The starting design is a nanobody (VHH) that sits against the beta strands of its target, an SCP2 domain-containing protein from Icerudivirus. All structures and binding outcomes here are computed predictions, not laboratory measurements.

Target sequence: MSQKVEFPLNVELESQEEKVEFQVKKLYKFFNYVENYHNSKISSEASGNHLYLFIKDGELNVDYDGDFVIKAPSLHVSISIDRNENQVEINGNANGYEFKIKFVGKISVLARQNRVMLIFKVESLPEISRY

Starting design: QVQLVESGGGSAQPGGSLRLSCAVSGSDFEIVTMGWFRQAPGKQRELVARIEVVGDDTNYADSVKGRFTISRDNGWNTVYLQSNSLKPEDSAVYYCNVQAYGLDDFEKYDYWGQGTQVTVSS

Co-folded model of the target and the binder:
Amino acid sequence: MSQKVEFPLNVELESQEEKVEFQVKKLYKFFNYVENYHNSKISSEASGNHLYLFIKDGELNVDYDGDFVIKAPSLHVSISIDRNENQVEINGNANGYEFKIKFVGKISVLARQNRVMLIFKVESLPEISRY
Amino acid sequence: QVQLVESGGGSAQPGGSLRLSCAVSGSDFEIVTMGWFRQAPGKQRELVARIEVVGDDTNYADSVKGRFTISRDNGWNTVYLQSNSLKPEDSAVYYCNVQAYGLDDFEKYDYWGQGTQVTVSS
């Protein structure tokens, strides 16, 4: 049985897992904004520490560096994985709206016909940069 | 198009073990969660164990923690429940469950097996 440790005074210690789940909800809201205001070919879902991205009319390729590159009309998403640190970096351009997301985690990529599904397990607090 | 077939049920003595298996077949989906639920007569269906496909995170009902282990094979098409230290209260119909996204519509679906009986004698 685990118990929450209260230290000192009323300082509340948040678990790393709870912080990651909050940040995944922020990523979900970020991609919801991208979908609604920049390019509807990308959509998202969140569950616990998992983020799901769905890309319609998308073509998946793997470049010579091993990065996943997904292109759809006016949408470019590339995903770089640094296996030494389990670093995942998502770089996107949605109708000129540029963004970058970095986190420690795992990825699964599936593509069939012109549909791409990305599944991320987020294991650290993500860093989001917008341009 | 998605079919789930449970196997490995049957009878056991208290303290015994059973290994349940659930084979998933079909196409045009991506499995994201696999798990086991159970239902005893007169009771509501309850979660026993769940595994997330990406990352293999697991979750167990308190009543089975330390006794049951969920796992899946490399191909992700089969999920297992290793049920050790069985008790009479573990007697139930065990149902395999998968959650998957359809690749044609990106909608989330729940799929259920037909159930396999586990009976632990008292």

Numbering runs sequentially along each chain, without an antibody scheme. In the binder's CDR1 loop, Asp28 forms a salt bridge with target Arg112, Glu30 lies on the target's hydrophobic Leu110, Met117 and Ile119, and Val32 meets target Tyr52. In CDR2, Glu52 and Val54 contact target His50, while Asp57 pairs with target Lys121. In CDR3, Tyr101 and Phe106 rest on target Phe54, and Leu103 reaches target Leu110. Each trial alters the current lead, meaning the best binder design so far.

What does p.Leu103Phe do to binding?

Result: It strengthens predicted binding, and this variant becomes the current lead. Phenylalanine keeps leucine's contacts with target Leu110, Arg112 and Met117, adding Ala111 and a backbone hydrogen bond to Arg115. Binder Phe106 also gains target Met117. The ring probably covers this largely hydrophobic patch more fully.

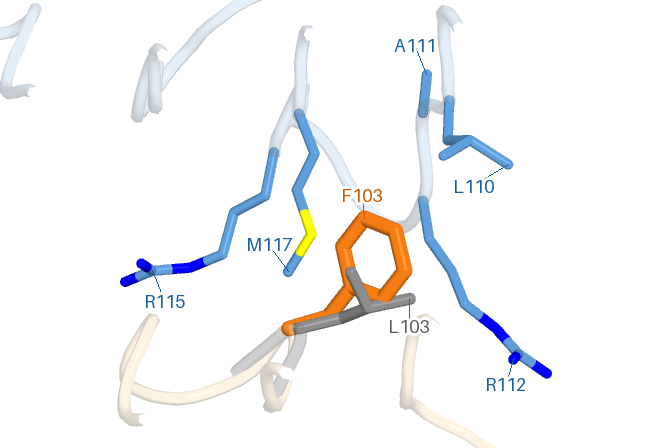
The p.Leu103Phe substitution, old side chain gray and new orange, with target Leu110, Ala111, Arg112, Arg115 and Met117 in blue. The close-ups each come from a single predicted structure, whose polar contacts are dashed; the text goes by what most predictions agree on, which may be fewer bonds.

Do p.Ser27Tyr, p.Tyr101Leu, p.Asp104Asn and p.Phe106Tyr improve complementarity with the target?

Result: No, predicted binding worsens greatly. The variant cannot be placed reliably, so its contacts are unknown. Removing binder Tyr101's ring from target Tyr52, Phe54 and Met117 may matter, but no substitution is tested alone.

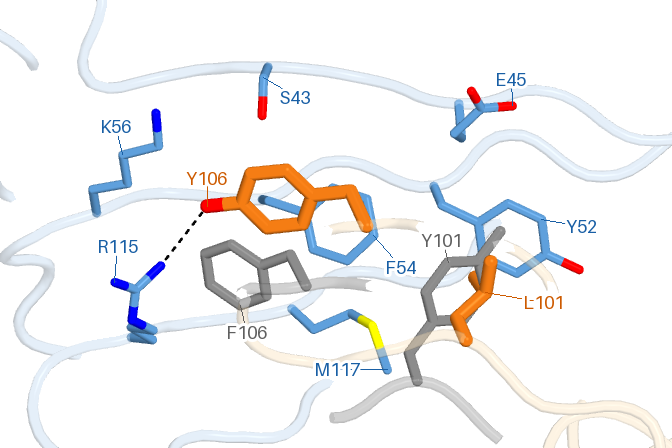
Binder p.Phe106Tyr and p.Tyr101Leu with target Tyr52, Phe54, Arg115 and Met117.

Up, down, or flat: binding after p.Asp28Trp, p.Glu52Gln, p.Val54Asn and p.Asp57His?

Result: Far down in the prediction, with no dependable pose. Three acidic side chains disappear, including the salt-bridge partners of target Arg112 and Lys121. Lost charge pairing is one possible cause.

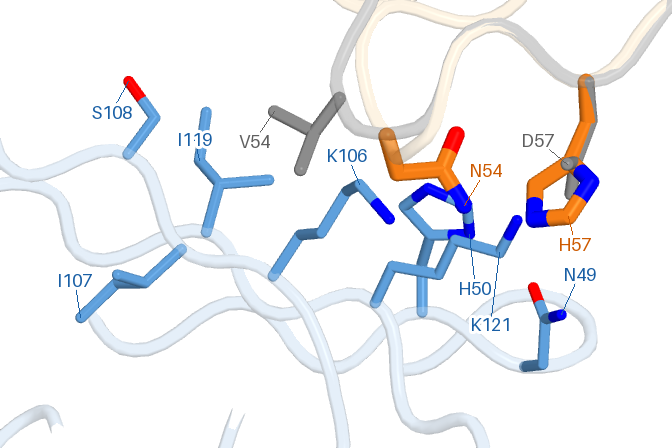
Binder p.Val54Asn and p.Asp57His, overlaid on the earlier pose, near target His50, Ile119 and Lys121.

What do p.Asp28Thr, p.Val32Ile, p.Tyr101Gly and p.Asp104Gly do to binding?

Result: They weaken modelled binding severely, leaving the placement uncertain. The binder gives up both the charge facing target Arg112 and a ring against target Tyr52 and Phe54, though the individual effects cannot be separated.

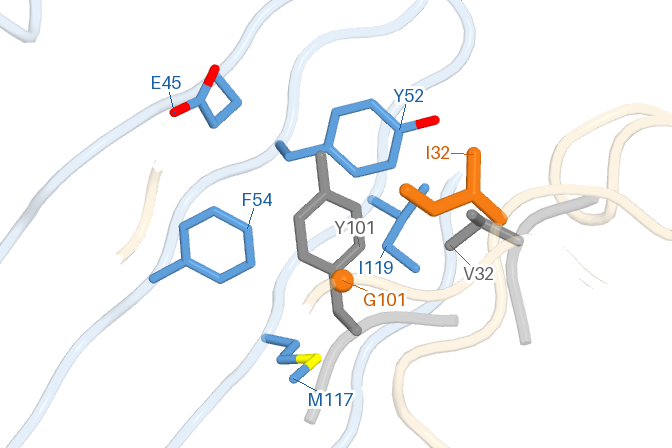
Binder p.Tyr101Gly and p.Val32Ile, overlaid on the earlier pose, near target Tyr52, Phe54 and Met117.

Does p.Gly102Leu improve the fit at the interface?

Result: No, computed binding is much worse, and no convincing complex emerges. Binder Gly102 only grazes target Met117, so leucine may crowd the site or restrict a bend in CDR3.

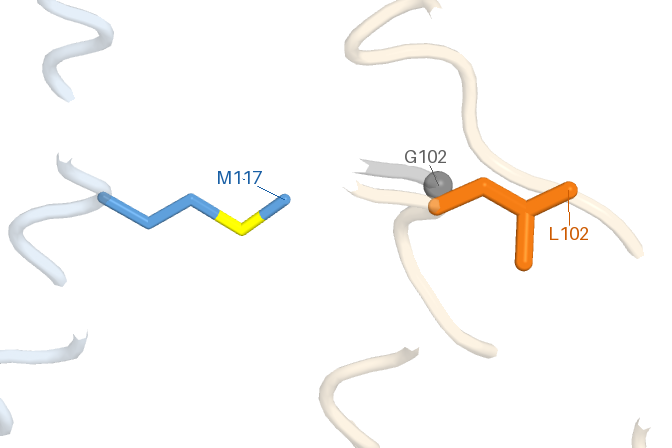
Binder p.Gly102Leu beside target Met117.

Up, down, or flat: binding after p.Gly102Trp?

Result: Down, as predicted by the model. Tryptophan finds no lasting target contact, although binder Glu52 gains a hydrogen bond to target His50 and binder Phe103 leans on target Arg115. Bulk seems unwelcome here, but the contacts do not clearly explain why tryptophan costs less than leucine.

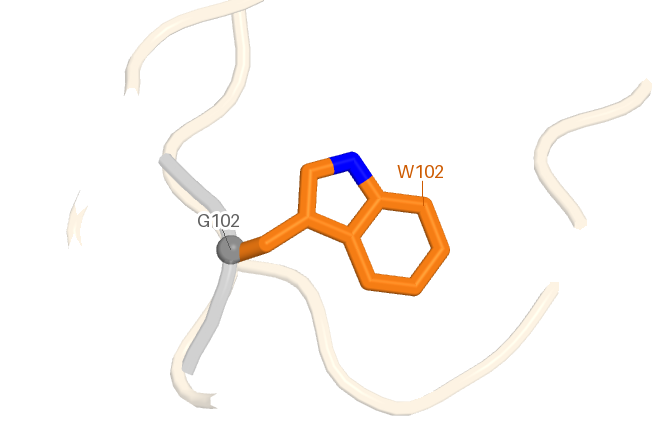
Binder p.Gly102Trp, with no target residue close enough to draw.

What do p.Asp57Phe, p.Tyr101Ser, p.Gly102Ser and p.Phe103Leu do to binding?

Result: They sharply weaken predicted binding, and the pose becomes unreliable. Two aromatic rings leave CDR3 and target Lys121 loses its salt-bridge partner, any of which could contribute.

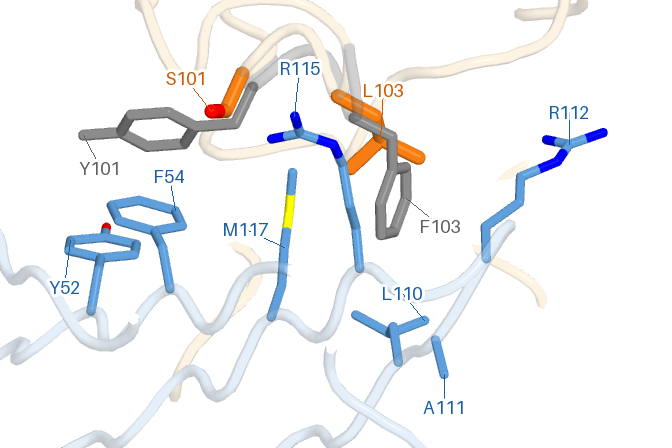
Binder p.Phe103Leu and p.Tyr101Ser, overlaid on the earlier pose, near target Tyr52, Phe54, Leu110 and Met117.

Does p.Val54Ile improve complementarity with the target?

Result: No, modelled binding worsens. Isoleucine keeps the backbone hydrogen bond to target His50 and the contact with Ile119, but trades target Lys106 for Ser108. Binder Asp57 also stops packing against target Lys121. One extra carbon seems enough to disturb a snug fit.

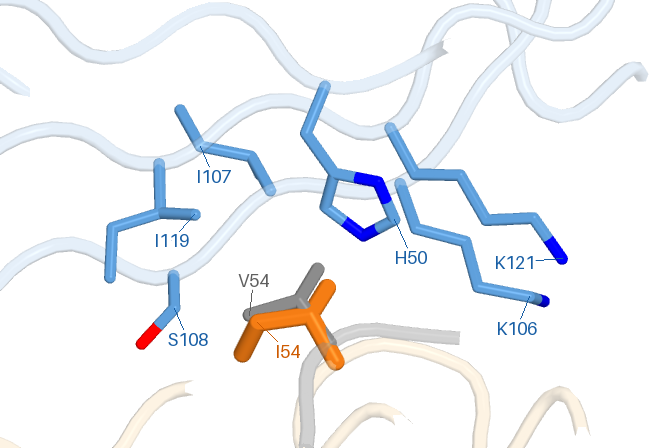
Binder p.Val54Ile among target His50, Lys106, Ser108 and Ile119.

Up, down, or flat: binding after p.Asp28Tyr, p.Glu30Asn, p.Asp57Tyr and p.Tyr101Met?

Result: Steeply down in the model, with no trustworthy placement. The acids paired with target Arg112 and Lys121 are removed along with binder Tyr101's ring, so charge pairing and packing may both suffer.

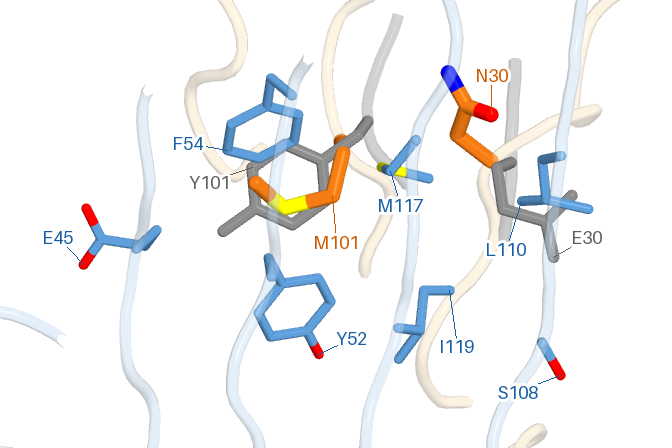
Binder p.Tyr101Met and p.Glu30Asn with target Tyr52, Phe54, Leu110 and Met117.

What do p.Gly55Glu, p.Asp57Arg, p.Phe103Ser and p.Phe106Met do to binding?

Result: They greatly weaken computed binding, and the arrangement is unresolved. Arginine could repel target Lys121, while losing both phenylalanines could uncover target Phe54, Leu110 and Met117.

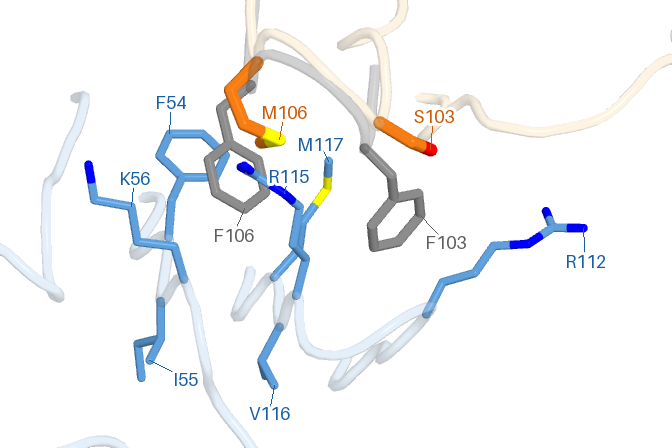
Binder p.Phe106Met and p.Phe103Ser, overlaid on the earlier pose, near target Phe54, Arg112, Arg115 and Met117.

Does p.Ser27Asp improve the fit at the interface?

Result: No, predicted binding is about the same, and the substitution is not kept. Like serine, aspartate merely brushes target Arg112. A nearby opposite charge does not guarantee a salt bridge.

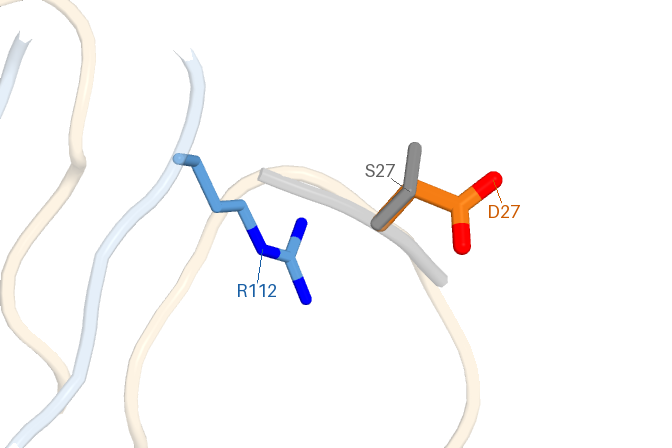
Binder p.Ser27Asp beside target Arg112.

Up, down, or flat: binding after p.Val54Arg?

Result: Far down in the prediction, without a credible pose. Valine nestles against target Lys106 and Ile119, where arginine is probably too long and brings positive charge close to the target's lysines.

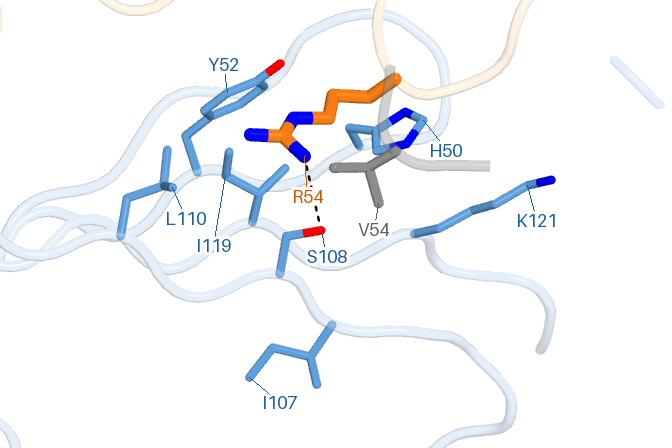
Binder p.Val54Arg among target His50, Ser108, Ile119 and Lys121.

What does p.Phe103Val do to binding?

Result: It weakens modelled binding drastically, leaving no reliable contacts to inspect. Valine is shorter than leucine or phenylalanine and branches next to the backbone, so it may fail to reach target Leu110 and Met117.

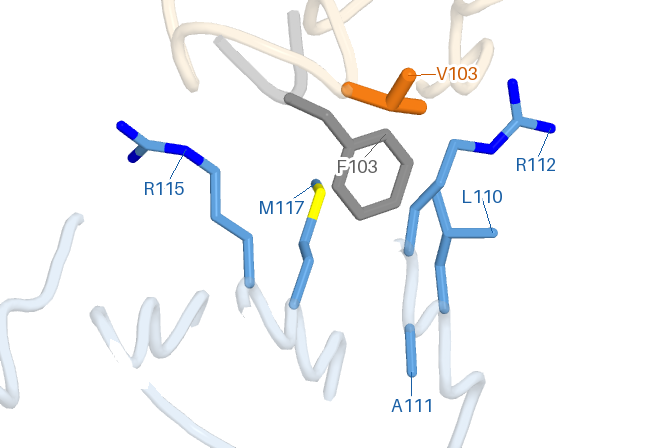
Binder p.Phe103Val with target Leu110, Arg112 and Met117.

Do p.Glu30Asp, p.Thr33Ser, p.Val54Ile and p.Phe103Leu improve complementarity?

Result: No, computed binding is far worse and the pose is uncertain. The set repeats the unfavorable isoleucine beside target Ile119 and undoes the earlier gain at target Leu110, but each substitution's share is unknown.

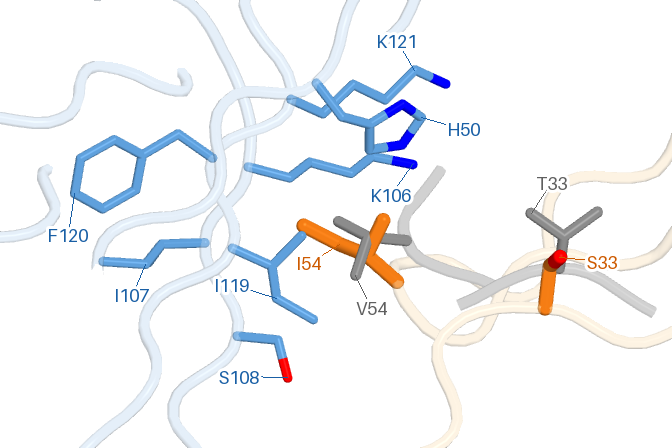
Binder p.Val54Ile and p.Thr33Ser with target His50, Lys106, Ile119 and Lys121.

Up, down, or flat: binding after p.Val54Trp?

Result: Sharply down in the model, with no settled placement. Tryptophan is uncharged, which suggests that bulk alone can spoil valine's site against target Lys106 and Ile119.

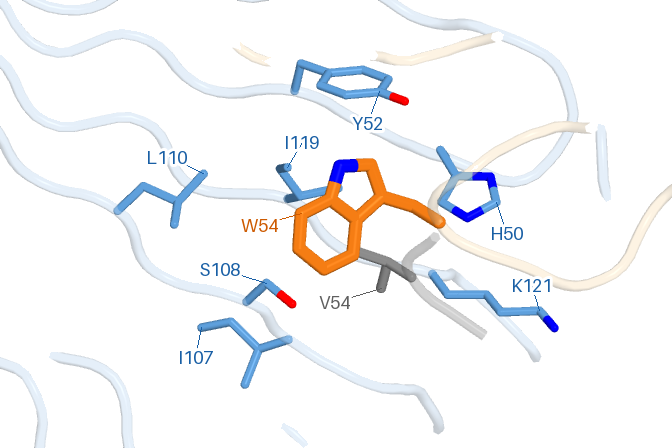
Binder p.Val54Trp among target His50, Tyr52, Ile119 and Lys121.

What does p.Gly55Asp do to binding?

Result: It greatly weakens predicted binding, and no dependable complex results. Glycine lightly touches target Lys106 and Lys121, which should welcome an acid, so the contacts do not explain the loss. CDR2 may need glycine's backbone freedom.

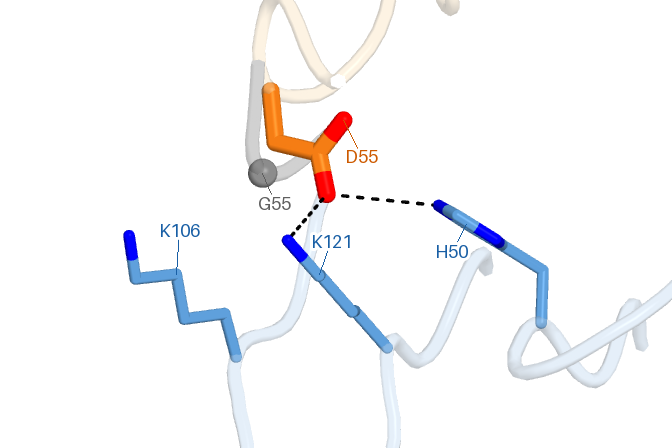
Binder p.Gly55Asp near target His50, Lys106 and Lys121.

Does p.Glu30Phe improve complementarity with the target?

Result: Yes, predicted binding improves, and the substitution joins p.Leu103Phe in the current lead. Where glutamate rests only on target Leu110, phenylalanine also reaches target Phe54, Ala111, Arg112, Arg115, Val116 and Met117. A ring probably suits this partly hydrophobic surface better than a charge that prefers water.

The pose shifts too. Binder Val32 gains target Ile119, and binder Glu52 exchanges packing against target His50 for a hydrogen bond to it and a salt bridge with Lys121. Binder Asp28 loses its salt bridge to target Arg112, and binder Val54 its backbone hydrogen bond to target His50.

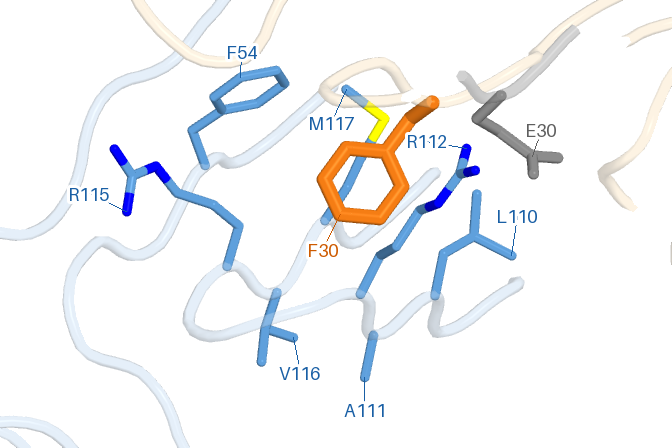
Binder p.Glu30Phe with target Phe54, Leu110, Arg112, Val116 and Met117.

Up, down, or flat: binding after p.Val32Ile, p.Gln99Ile, p.Gly102Ser and p.Phe103Leu?

Result: Up in the prediction, and all four enter the current lead. Binder Ile32 adds target Met117 to valine's contacts with Tyr52 and Ile119, while binder Ile99 and Ser102 make no persistent contact. Binder Leu103 keeps phenylalanine's contacts with target Arg112, Gln113 and Arg115 and adds a backbone hydrogen bond to Arg115. Binder Phe106 trades target Ser43 for Arg115. No single substitution can take the credit, but with binder Phe30 covering target Leu110 and Met117, a ring at 103 may no longer be needed.

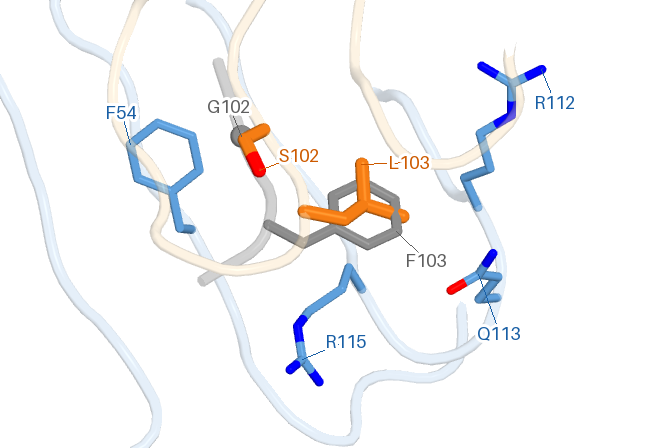
Binder p.Phe103Leu and p.Gly102Ser with target Phe54, Arg112, Gln113 and Arg115.

This variant is the best overall, with a confidently modelled interface and far better predicted binding than the start. It carries p.Glu30Phe, p.Val32Ile, p.Gln99Ile and p.Gly102Ser, with position 103 back to leucine.

Final design: QVQLVESGGGSAQPGGSLRLSCAVSGSDFFIITMGWFRQAPGKQRELVARIEVVGDDTNYADSVKGRFTISRDNGWNTVYLQSNSLKPEDSAVYYCNVIAYSLDDFEKYDYWGQGTQVTVSS

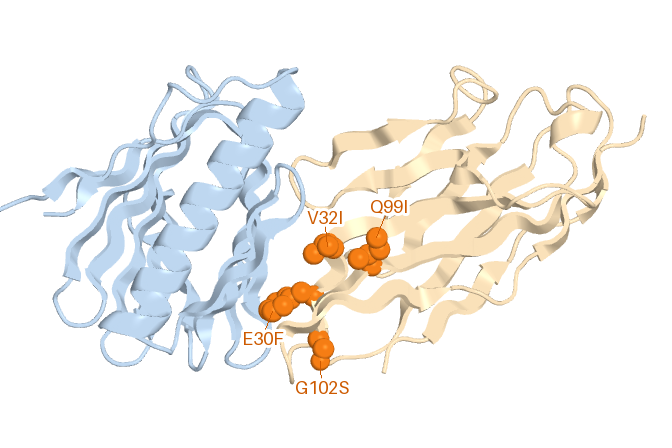
The whole final complex, target pale blue and binder pale orange, with side chains that differ from the start as orange spheres.

What does this target want from a binder?

The predictions favor hydrophobic cover across the target's strands: an aromatic binder Phe30 over target Leu110 and Met117, an aliphatic Ile32 against target Tyr52 and Ile119, and the rings of binder Tyr101 and Phe106 on target Phe54. Binder position 103 suits leucine or phenylalanine, depending on its neighbours. In CDR2, they favor a compact Val54, with acidic Glu52 and Asp57 facing target Lys121 and Asp57 also pairing with target Lys106. Support for Ile32, Tyr101, Phe106 and these acids comes only from contacts and combined substitutions.

In the backgrounds tested, the predictions argue against enlarging binder Val54, putting an acid in place of Gly55, adding bulk at 102 or shortening 103 to valine. They also disfavor stripping away several salt bridges or aromatic contacts at once.